The target was the repressor of the phase 1 flagellin gene from Enterobacteriaceae, or possibly one domain of it. The site combined a helical stretch bearing aromatic and basic side chains with positively charged residues on nearby strands and loops.

Target sequence: MECMAVNDISYGREAEIWPRDYSMLARRVQFLRFNDIPVRLVSNNARIITGYIAKFNPKENLILASDKPKGNKRIEVKLESLAILEELSGNDAFNLSLVPADGFNLQQYTPSRRDYFSICNKCYKQGVGIKIYMKYGQVLTGKTTGVNACQVGVRTSNGNHMQVMFDWVSRITSSDYAE

The starting design was a 66-residue minibinder: VPRYDTEAELLEAMAQARANFRAAVEAGGGFDPDPPSLNATAHRYMMEYLELSDQLDDLLKRLRRQ

In silico complex, binder last:
Amino acid sequence: MECMAVNDISYGREAEIWPRDYSMLARRVQFLRFNDIPVRLVSNNARIITGYIAKFNPKENLILASDKPKGNKRIEVKLESLAILEELSGNDAFNLSLVPADGFNLQQYTPSRRDYFSICNKCYKQGVGIKIYMKYGQVLTGKTTGVNACQVGVRTSNGNHMQVMFDWVSRITSSDYAE
Amino acid sequence: VPRYDTEAELLEAMAQARANFRAAVEAGGGFDPDPPSLNATAHRYMMEYLELSDQLDDLLKRLRRQ
């Protein structure tokens, strides 16, 4: 007799809907809003929107002002459709101070996110880069700056800091990326 | 964080919160030194600013709907 474990979400991923936890994203978003740091957002279908974060509802959405901080040209991005948030002028010192130990949340309701957490956390501890394959086909390389059950912070070779949402990732591997 | 009813009040309160944030950071020697008391004070003023920013956005939405 063989039973499939209920906690295994790598099978039938769509059938298991888990609450999303945007707490790590929220900490970074609040800093970016406060400092008027422009961002590039990539949706789950690879649509790209650039602007300044004007408003943030941690349960639902981001509102971007596409022309200037607090500008009137507004675009809504739903958090559940957000795949990547990239900072366009971030500072390394600030990025390190905003990635607390949220990545040690032991919620087991999303095993595929846990698998990504384990790989990212291992690579972070070893100083080894990661390669991330997005479901829509983009491939990212960089070094981790923090991780939790729902997302990973990644710094690319050009210095930009990104938050990558695991819901829209298809694969993560270690990388030979050295810097 | 108090609620304000006019754009002018909100902008003034936001400017004050940002000034208080800068003062809290300078008093603690910047971001890289991490005395916990400084981080908490600066963080509080950052959150005050962001709450006021949300109030301003809500106000501007209402004014556009009039």
């Amino acid at each position: 007799m063989e039973c499939m474990a209920v906690n295994d979400i790598s099978y039938g991923r769509e059938a298991e809907i888990w609450p999303r936890d945007y707490s790590m994203l929220a900490r970074r978003v609040q800093f970016l809003r406060f400092n008027d740091i422009p961002v590039r957002l990539v949706s789950n279908n690879a649509r790209i929107i650039t602007g300044y974060i004007a408003k943030f509802n941690p349960k639902e959405n981001l509102i971007l002002a596409s022309d200037k901080p607090k500008g009137n040209k507004r675009i809504e991005v739903k958090l559940e459709s957000l795949a990547i948030l990239e900072e366009l002028s971030g500072n390394d010192a600030f990025n390190l101070s905003l990635v607390p130990a949220d990545g040690f949340n032991l919620q087991q309701y999303t095993p595929s996110r846990r698998d990504y957490f384990s790989i990212c956390n291992k690579c972070y501890k070893q100083g080894v880069g990661i390669k991330i394959y997005m479901k829509y086909g983009q491939v990212l390389t960089g070094k981790t700056t923090g991780v939790n059950a729902c997302q990973v912070g990644v710094r690319t070779s050009n210095g930009n800091h990104m938050q990558v949402m695991f819901d829209w990732v298809s694969r993560i591997t270690s990388s030979d990326y050295a810097e | 964080v108090p609620r304000y009813d006019t754009e002018a009040e909100l902008l003034e309160a936001m400017a004050q919160a940002r000034a208080n944030f800068r003062a809290a950071v300078e008093a603690g020697g910047g971001f890289d030194p991490d005395p916990p008391s400084l981080n908490a004070t600066a963080h509080r003023y950052m959150m005050e600013y962001l709450e006021l920013s949300d109030q301003l956005d809500d106000l501007l939405k209402r004014l556009r709907r009039q």

Every structure and binding outcome described here came from computational prediction, and none was measured.

In the starting model, the binder used two helices and the loop between them. Residues from all three segments gathered around target Q30, F31 and F34, while D54, D57 and D58, farther along binder helix 2, formed salt bridges with the target's basic side chains. Each round applied one or more swaps to the running best and was compared with it.

Round 1 made the swap M46F in helix 2, where the methionine lay against target F31 and F34. The variant was predicted to bind worse, and the starting design was retained. It could not be placed on the target with confidence, but a rigid ring may fit poorly where a flexible methionine can bend around the target's phenylalanines.

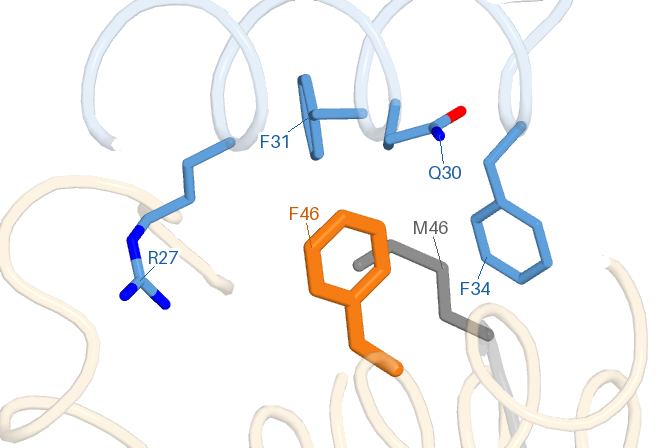
Binder swap M46F, with the old side chain in gray, the new one in orange, and target R27, Q30, F31 and F34 in blue. Each close-up shows one of several predicted models, with close polar atoms joined by dashes; the description keeps to bonds found in a majority of the models.

In round 2, F21Y added a hydroxyl to a helix 1 ring that rested on target F34. This was predicted to stabilize the complex, and the variant became the running best. The tyrosine still met F34, but the binder shifted, and its loop residue D34 gained a salt bridge with target R28. The benefit may have come from that repositioning more than from the hydroxyl itself.

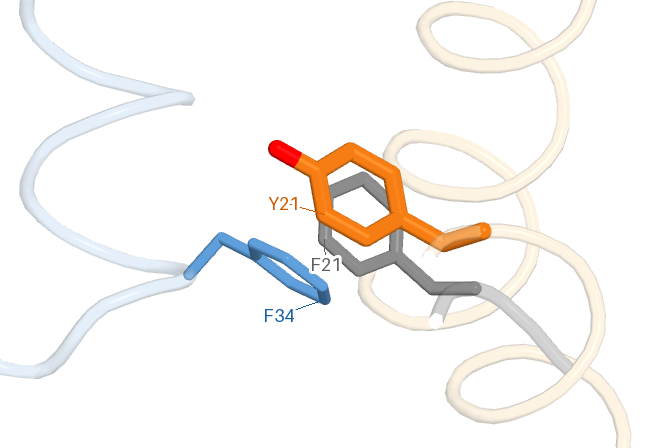
Binder swap F21Y beside target F34.

Round 3 tested L50V, at a helix 2 leucine nestled among target Q30, R33 and F34. Binding was predicted to be worse, so the leucine stayed. No reliable pose emerged. Valine is shorter and less favorable in a helix, and it probably could not fill the same space.

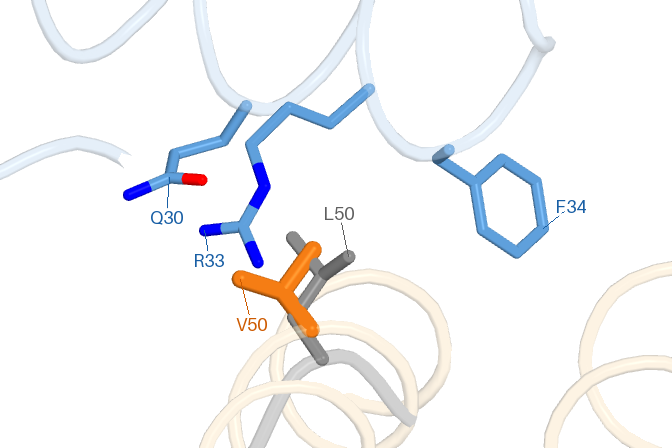
Binder swap L50V with target Q30, R33 and F34.

Round 4 made the same substitution nearby, L52V, at a helix 2 position with no steady target contact. The variant was predicted to bind better and was carried forward. The valine also lacked a consistent partner on the target, so the contacts did not explain the gain.

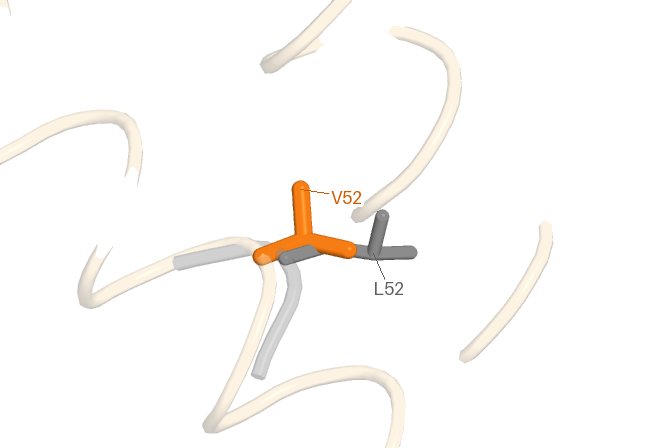
Binder swap L52V, with no target residue near enough to draw.

In round 5, D54P replaced the helix 2 aspartate that formed a salt bridge with target R33. The swap was predicted to destabilize the complex greatly and was discarded. The binder's placement became uncertain. Proline removes the charge and lacks the backbone NH needed within a helix, and either defect could have contributed.

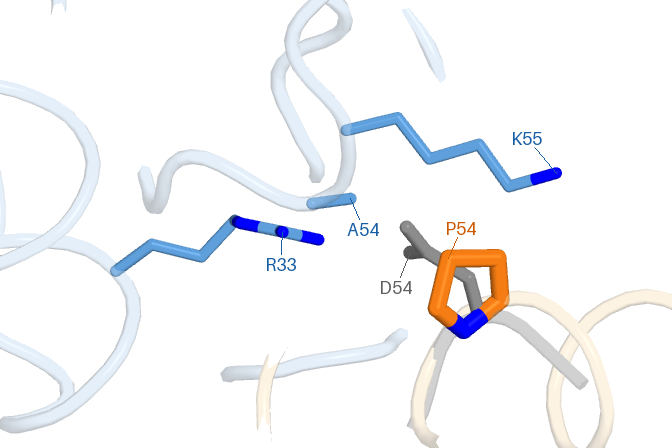
Binder swap D54P with target R33, A54 and K55.

Round 6 combined L38R+Y49H+S53D. Binder L38, in the loop, had no lasting target contact; in helix 2, Y49 leaned on target F34 and S53 only grazed target K70. Together the swaps were predicted to stabilize the complex, and all three were kept. R38 remained unengaged, H49 preserved the contact with F34, and D53 formed salt bridges with target R33 and K70. An added carboxylate between basic residues was the likeliest explanation, although no variant isolated it.

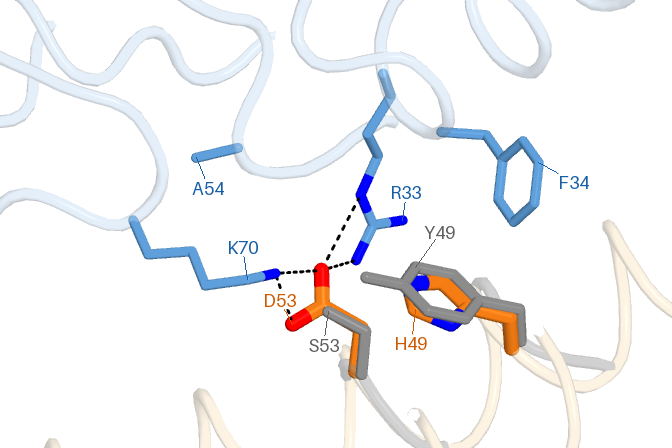
Binder swaps S53D and Y49H with target R33, F34, A54 and K70.

Round 7 introduced P35K at a loop proline that touched target R27. Better binding was predicted, making this the new running best. The lysine made no steady target contact, but the neighboring binder P36 now lay against R27. Removing one proline may have let the loop settle more comfortably on the target.

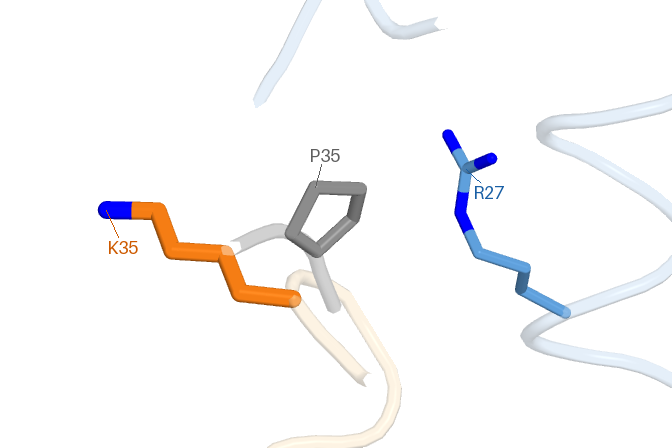
Binder swap P35K near target R27.

In round 8, D34Y replaced the loop aspartate paired with target R28. The variant was predicted to bind worse and was set aside. The tyrosine packed against target R28 and H161 and hydrogen-bonded to H161 and Q163. These new contacts apparently did not make up for the lost salt bridge, suggesting that charge mattered more here than bulk.

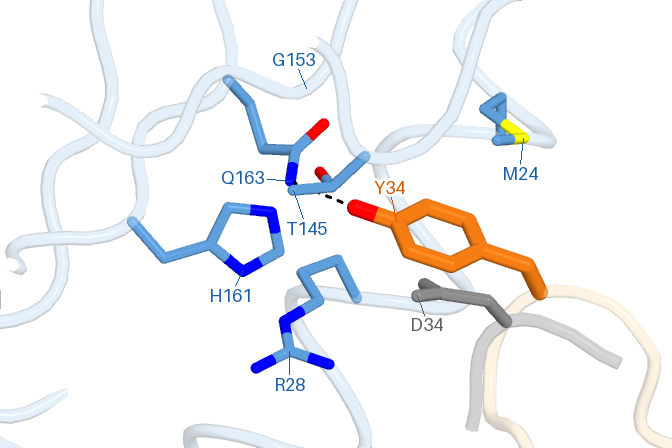
Binder swap D34Y with target residues including R28, H161 and Q163.

Round 9 tested M46A, at the methionine that by then touched target Q30, F31 and F34. This was predicted to destabilize the complex severely, and M46 was retained. Alanine reached only F34, and the binder's own F31, in the loop, lost its contact with target F31. Taken with round 1, this suggested that the position needed both length and flexibility, and that it supported the packing around it.

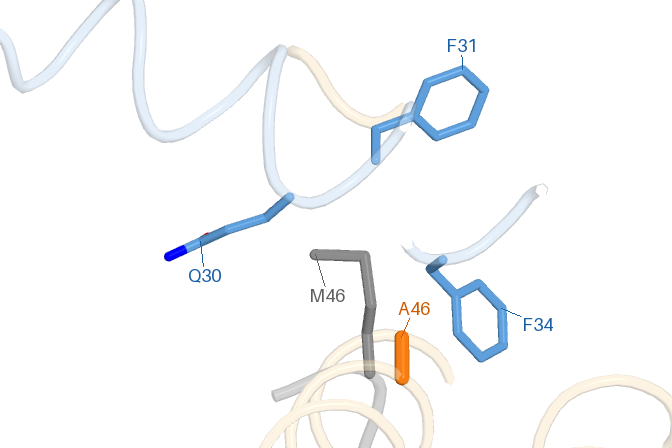
Binder swap M46A with target Q30, F31 and F34.

Round 10 placed A40P near the start of helix 2, where the alanine had no regular contact with the target. Predicted binding was about the same, and the swap was not adopted. The proline was likewise unengaged. Helices often tolerate proline in their first turn, which may explain the contrast with D54P.

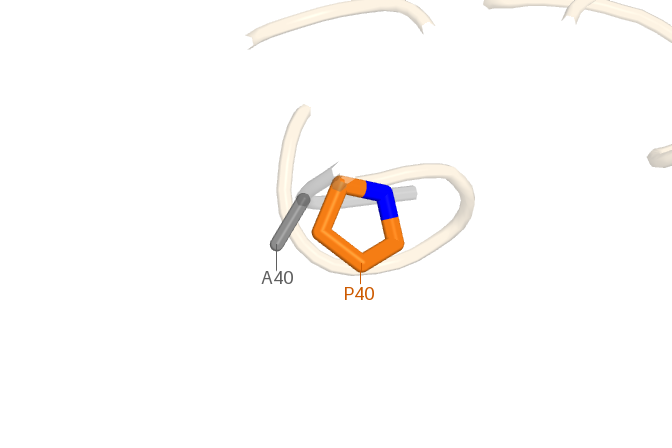
Binder swap A40P, with no target residue within drawing range.

In round 11, K61E reversed the charge of a helix 2 lysine that sat close to the similarly charged target K55. The predicted stability of the complex was essentially unchanged, so K61 stayed. The glutamate found no steady partner. Any repulsion from the lysine was probably weak, perhaps because water screened it at the edge of the interface.

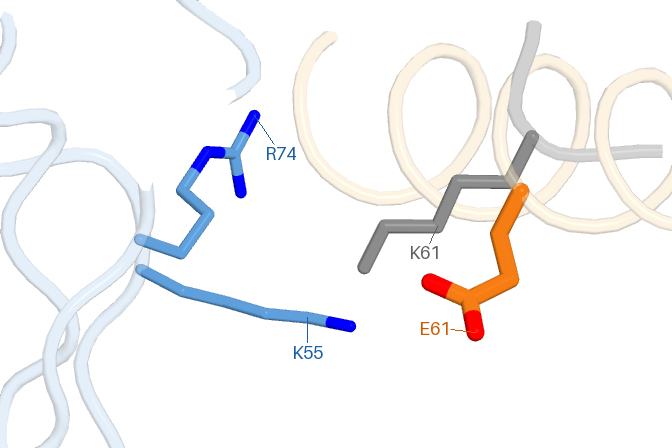
Binder swap K61E with target K55 and R74.

Round 12 combined Y21A+P33S+D54K. Binder Y21 had rested on target F34, loop residue P33 on target F31, and D54 had paired with target R33. The variant was predicted to bind far worse and was dropped. It yielded no dependable pose. The swaps shrank the nonpolar surface offered to both phenylalanines and put a positive charge where R33 had met a negative one; each could have hurt, but their effects could not be separated.

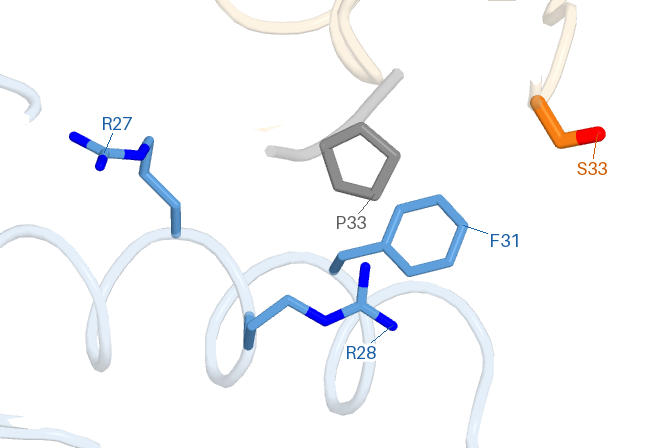
Binder swap P33S with target R27, R28 and F31.

Round 13 made R18M+Y21L+R64Q. In helix 1, R18 had hydrogen-bonded to the backbone of target F34 and, like Y21, packed against that residue, while R64 in helix 2 merely brushed target N72. The combination was predicted to destabilize the complex strongly, leaving the running best in place. The binding arrangement could not be resolved. Methionine cannot reproduce arginine's side-chain hydrogen bond and leucine offers no ring, so a poorer fit around F34 was plausible, though no single swap could be blamed.

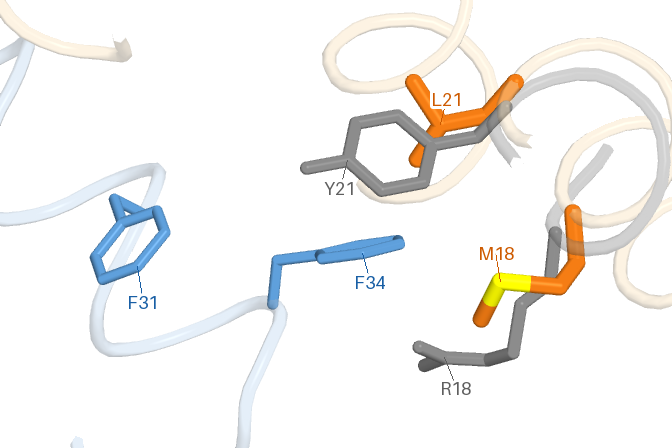
Binder swaps R18M and Y21L with target F31 and F34.

In round 14, Y21F+P33Y+H49Y restored the starting residues at binder positions 21 and 49, both touching target F34, and enlarged the loop residue lying on target F31. Far worse binding was predicted, and none of the swaps was kept. F21 and Y49 still met F34, Y33 met F31 and hydrogen-bonded to target N35, and binder L50 gained a backbone hydrogen bond to target R33. However, binder R18 no longer packed against F34, and binder F31 and M46 both lost target F31. The bulky Y33 may have crowded out this packing, but it was not tested alone.

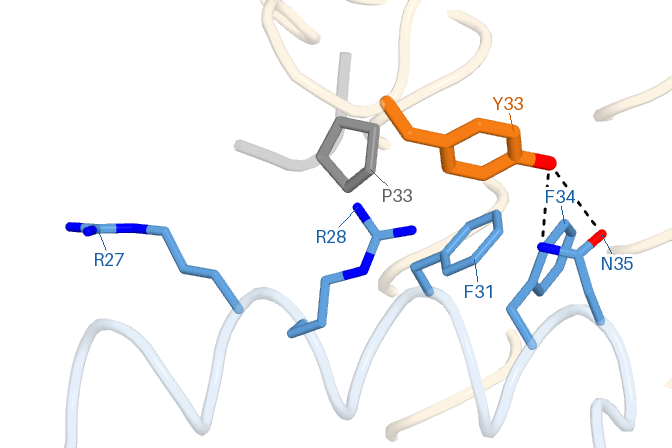
Binder swap P33Y with target R27, R28, F31, F34 and N35.

Round 15 tested Y21F+R38D+M47D. Binder Y21 had contacted target F34, R38 had no steady partner, and M47 in helix 2 had lain against target Q30. The set was predicted to destabilize the complex greatly and was rejected. With no trustworthy pose, the cause was uncertain. One possibility was that a short, charged aspartate could not replace methionine's packing against Q30.

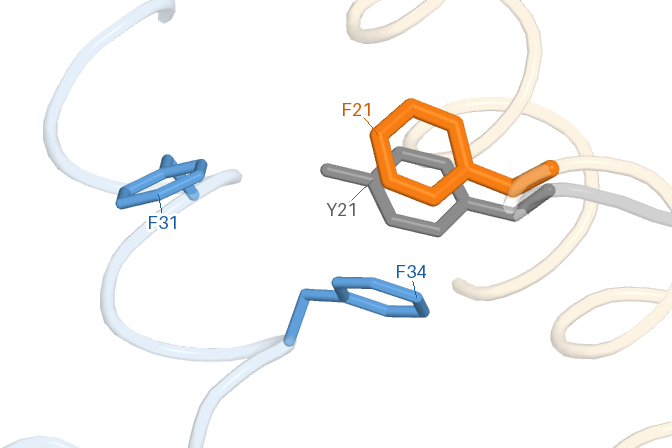
Y21F, one of three combined binder swaps, with target F31 and F34.

Round 16 applied Y21F alone, removing the hydroxyl from the ring beside target F34. The variant was predicted to bind about as well as the running best, which kept its tyrosine. Phenylalanine maintained the contact with F34. Despite round 2, the hydroxyl thus seemed dispensable in this later background, and the losses in rounds 14 and 15 probably involved the accompanying swaps.

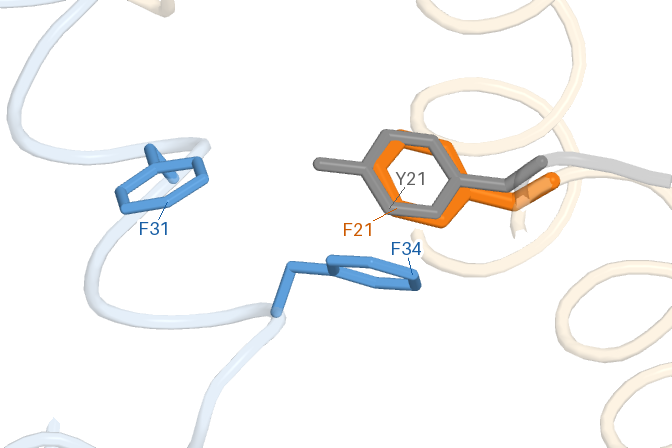
The single binder swap Y21F with target F31 and F34.

In round 17, P36M replaced the loop proline that had taken over the contact with target R27. The variant was predicted to bind worse and was not carried forward. Methionine also lay against R27, so the contacts did not account for the loss. Proline's rigidity may have helped hold this part of the loop in shape.

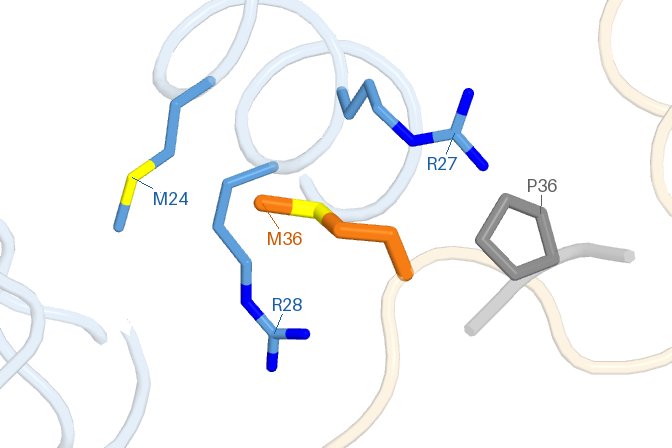
Binder swap P36M with target M24, R27 and R28.

The best design overall was that of round 7, carrying F21Y+P35K+L38R+Y49H+L52V+S53D. It was predicted to bind far better than the starting design, and its interface was modelled with confidence.

Final sequence: VPRYDTEAELLEAMAQARANYRAAVEAGGGFDPDKPSRNATAHRYMMEHLEVDDQLDDLLKRLRRQ

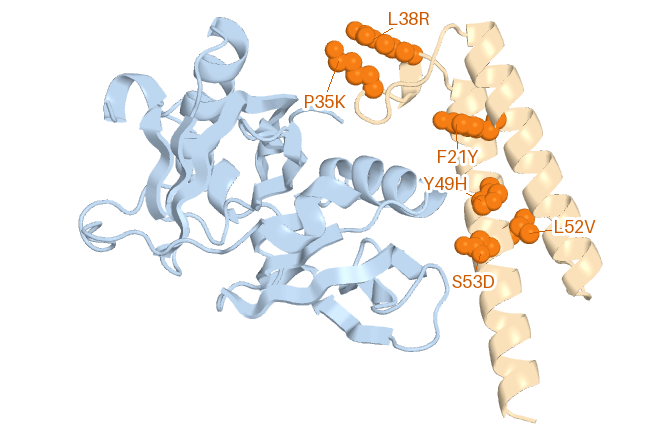
The whole final complex, with the target in pale blue, the binder in pale orange, and side chains that differ from the start as orange spheres.

The predictions favored a binder that fitted closely around target Q30, F31 and F34. At the center were a long, flexible methionine at binder position 46 and a leucine at 50, with M47 alongside. Target F34 was also met by binder R18, which hydrogen-bonded to its backbone, and by rings at 21 and 49; tyrosine and phenylalanine ultimately served about equally at 21. Binder F31 and P33 covered target F31. Against target R27, proline was preferred to methionine at 36, whereas lysine was preferred to proline at the adjacent position 35.

Around this core, the predictions favored acidic side chains facing the target's basic ones: binder D34 with R28, D53 with R33 and K70, D54 with R33, D57 with K55 and R74, and D58 with K55, although D57 and D58 were never varied. Valine at 52 was favored for no evident reason, while a further acid at 61 added nothing. The changes to avoid were a small or aromatic residue at 46, a shorter one at 50, proline at 54, and trading the salt bridge at 34 for aromatic packing. Combinations that removed the helix 1 ring together with other contacts, or that included a bulky residue at 33 or an acid at 47, were also strongly disfavored, though their individual swaps could not all be judged separately.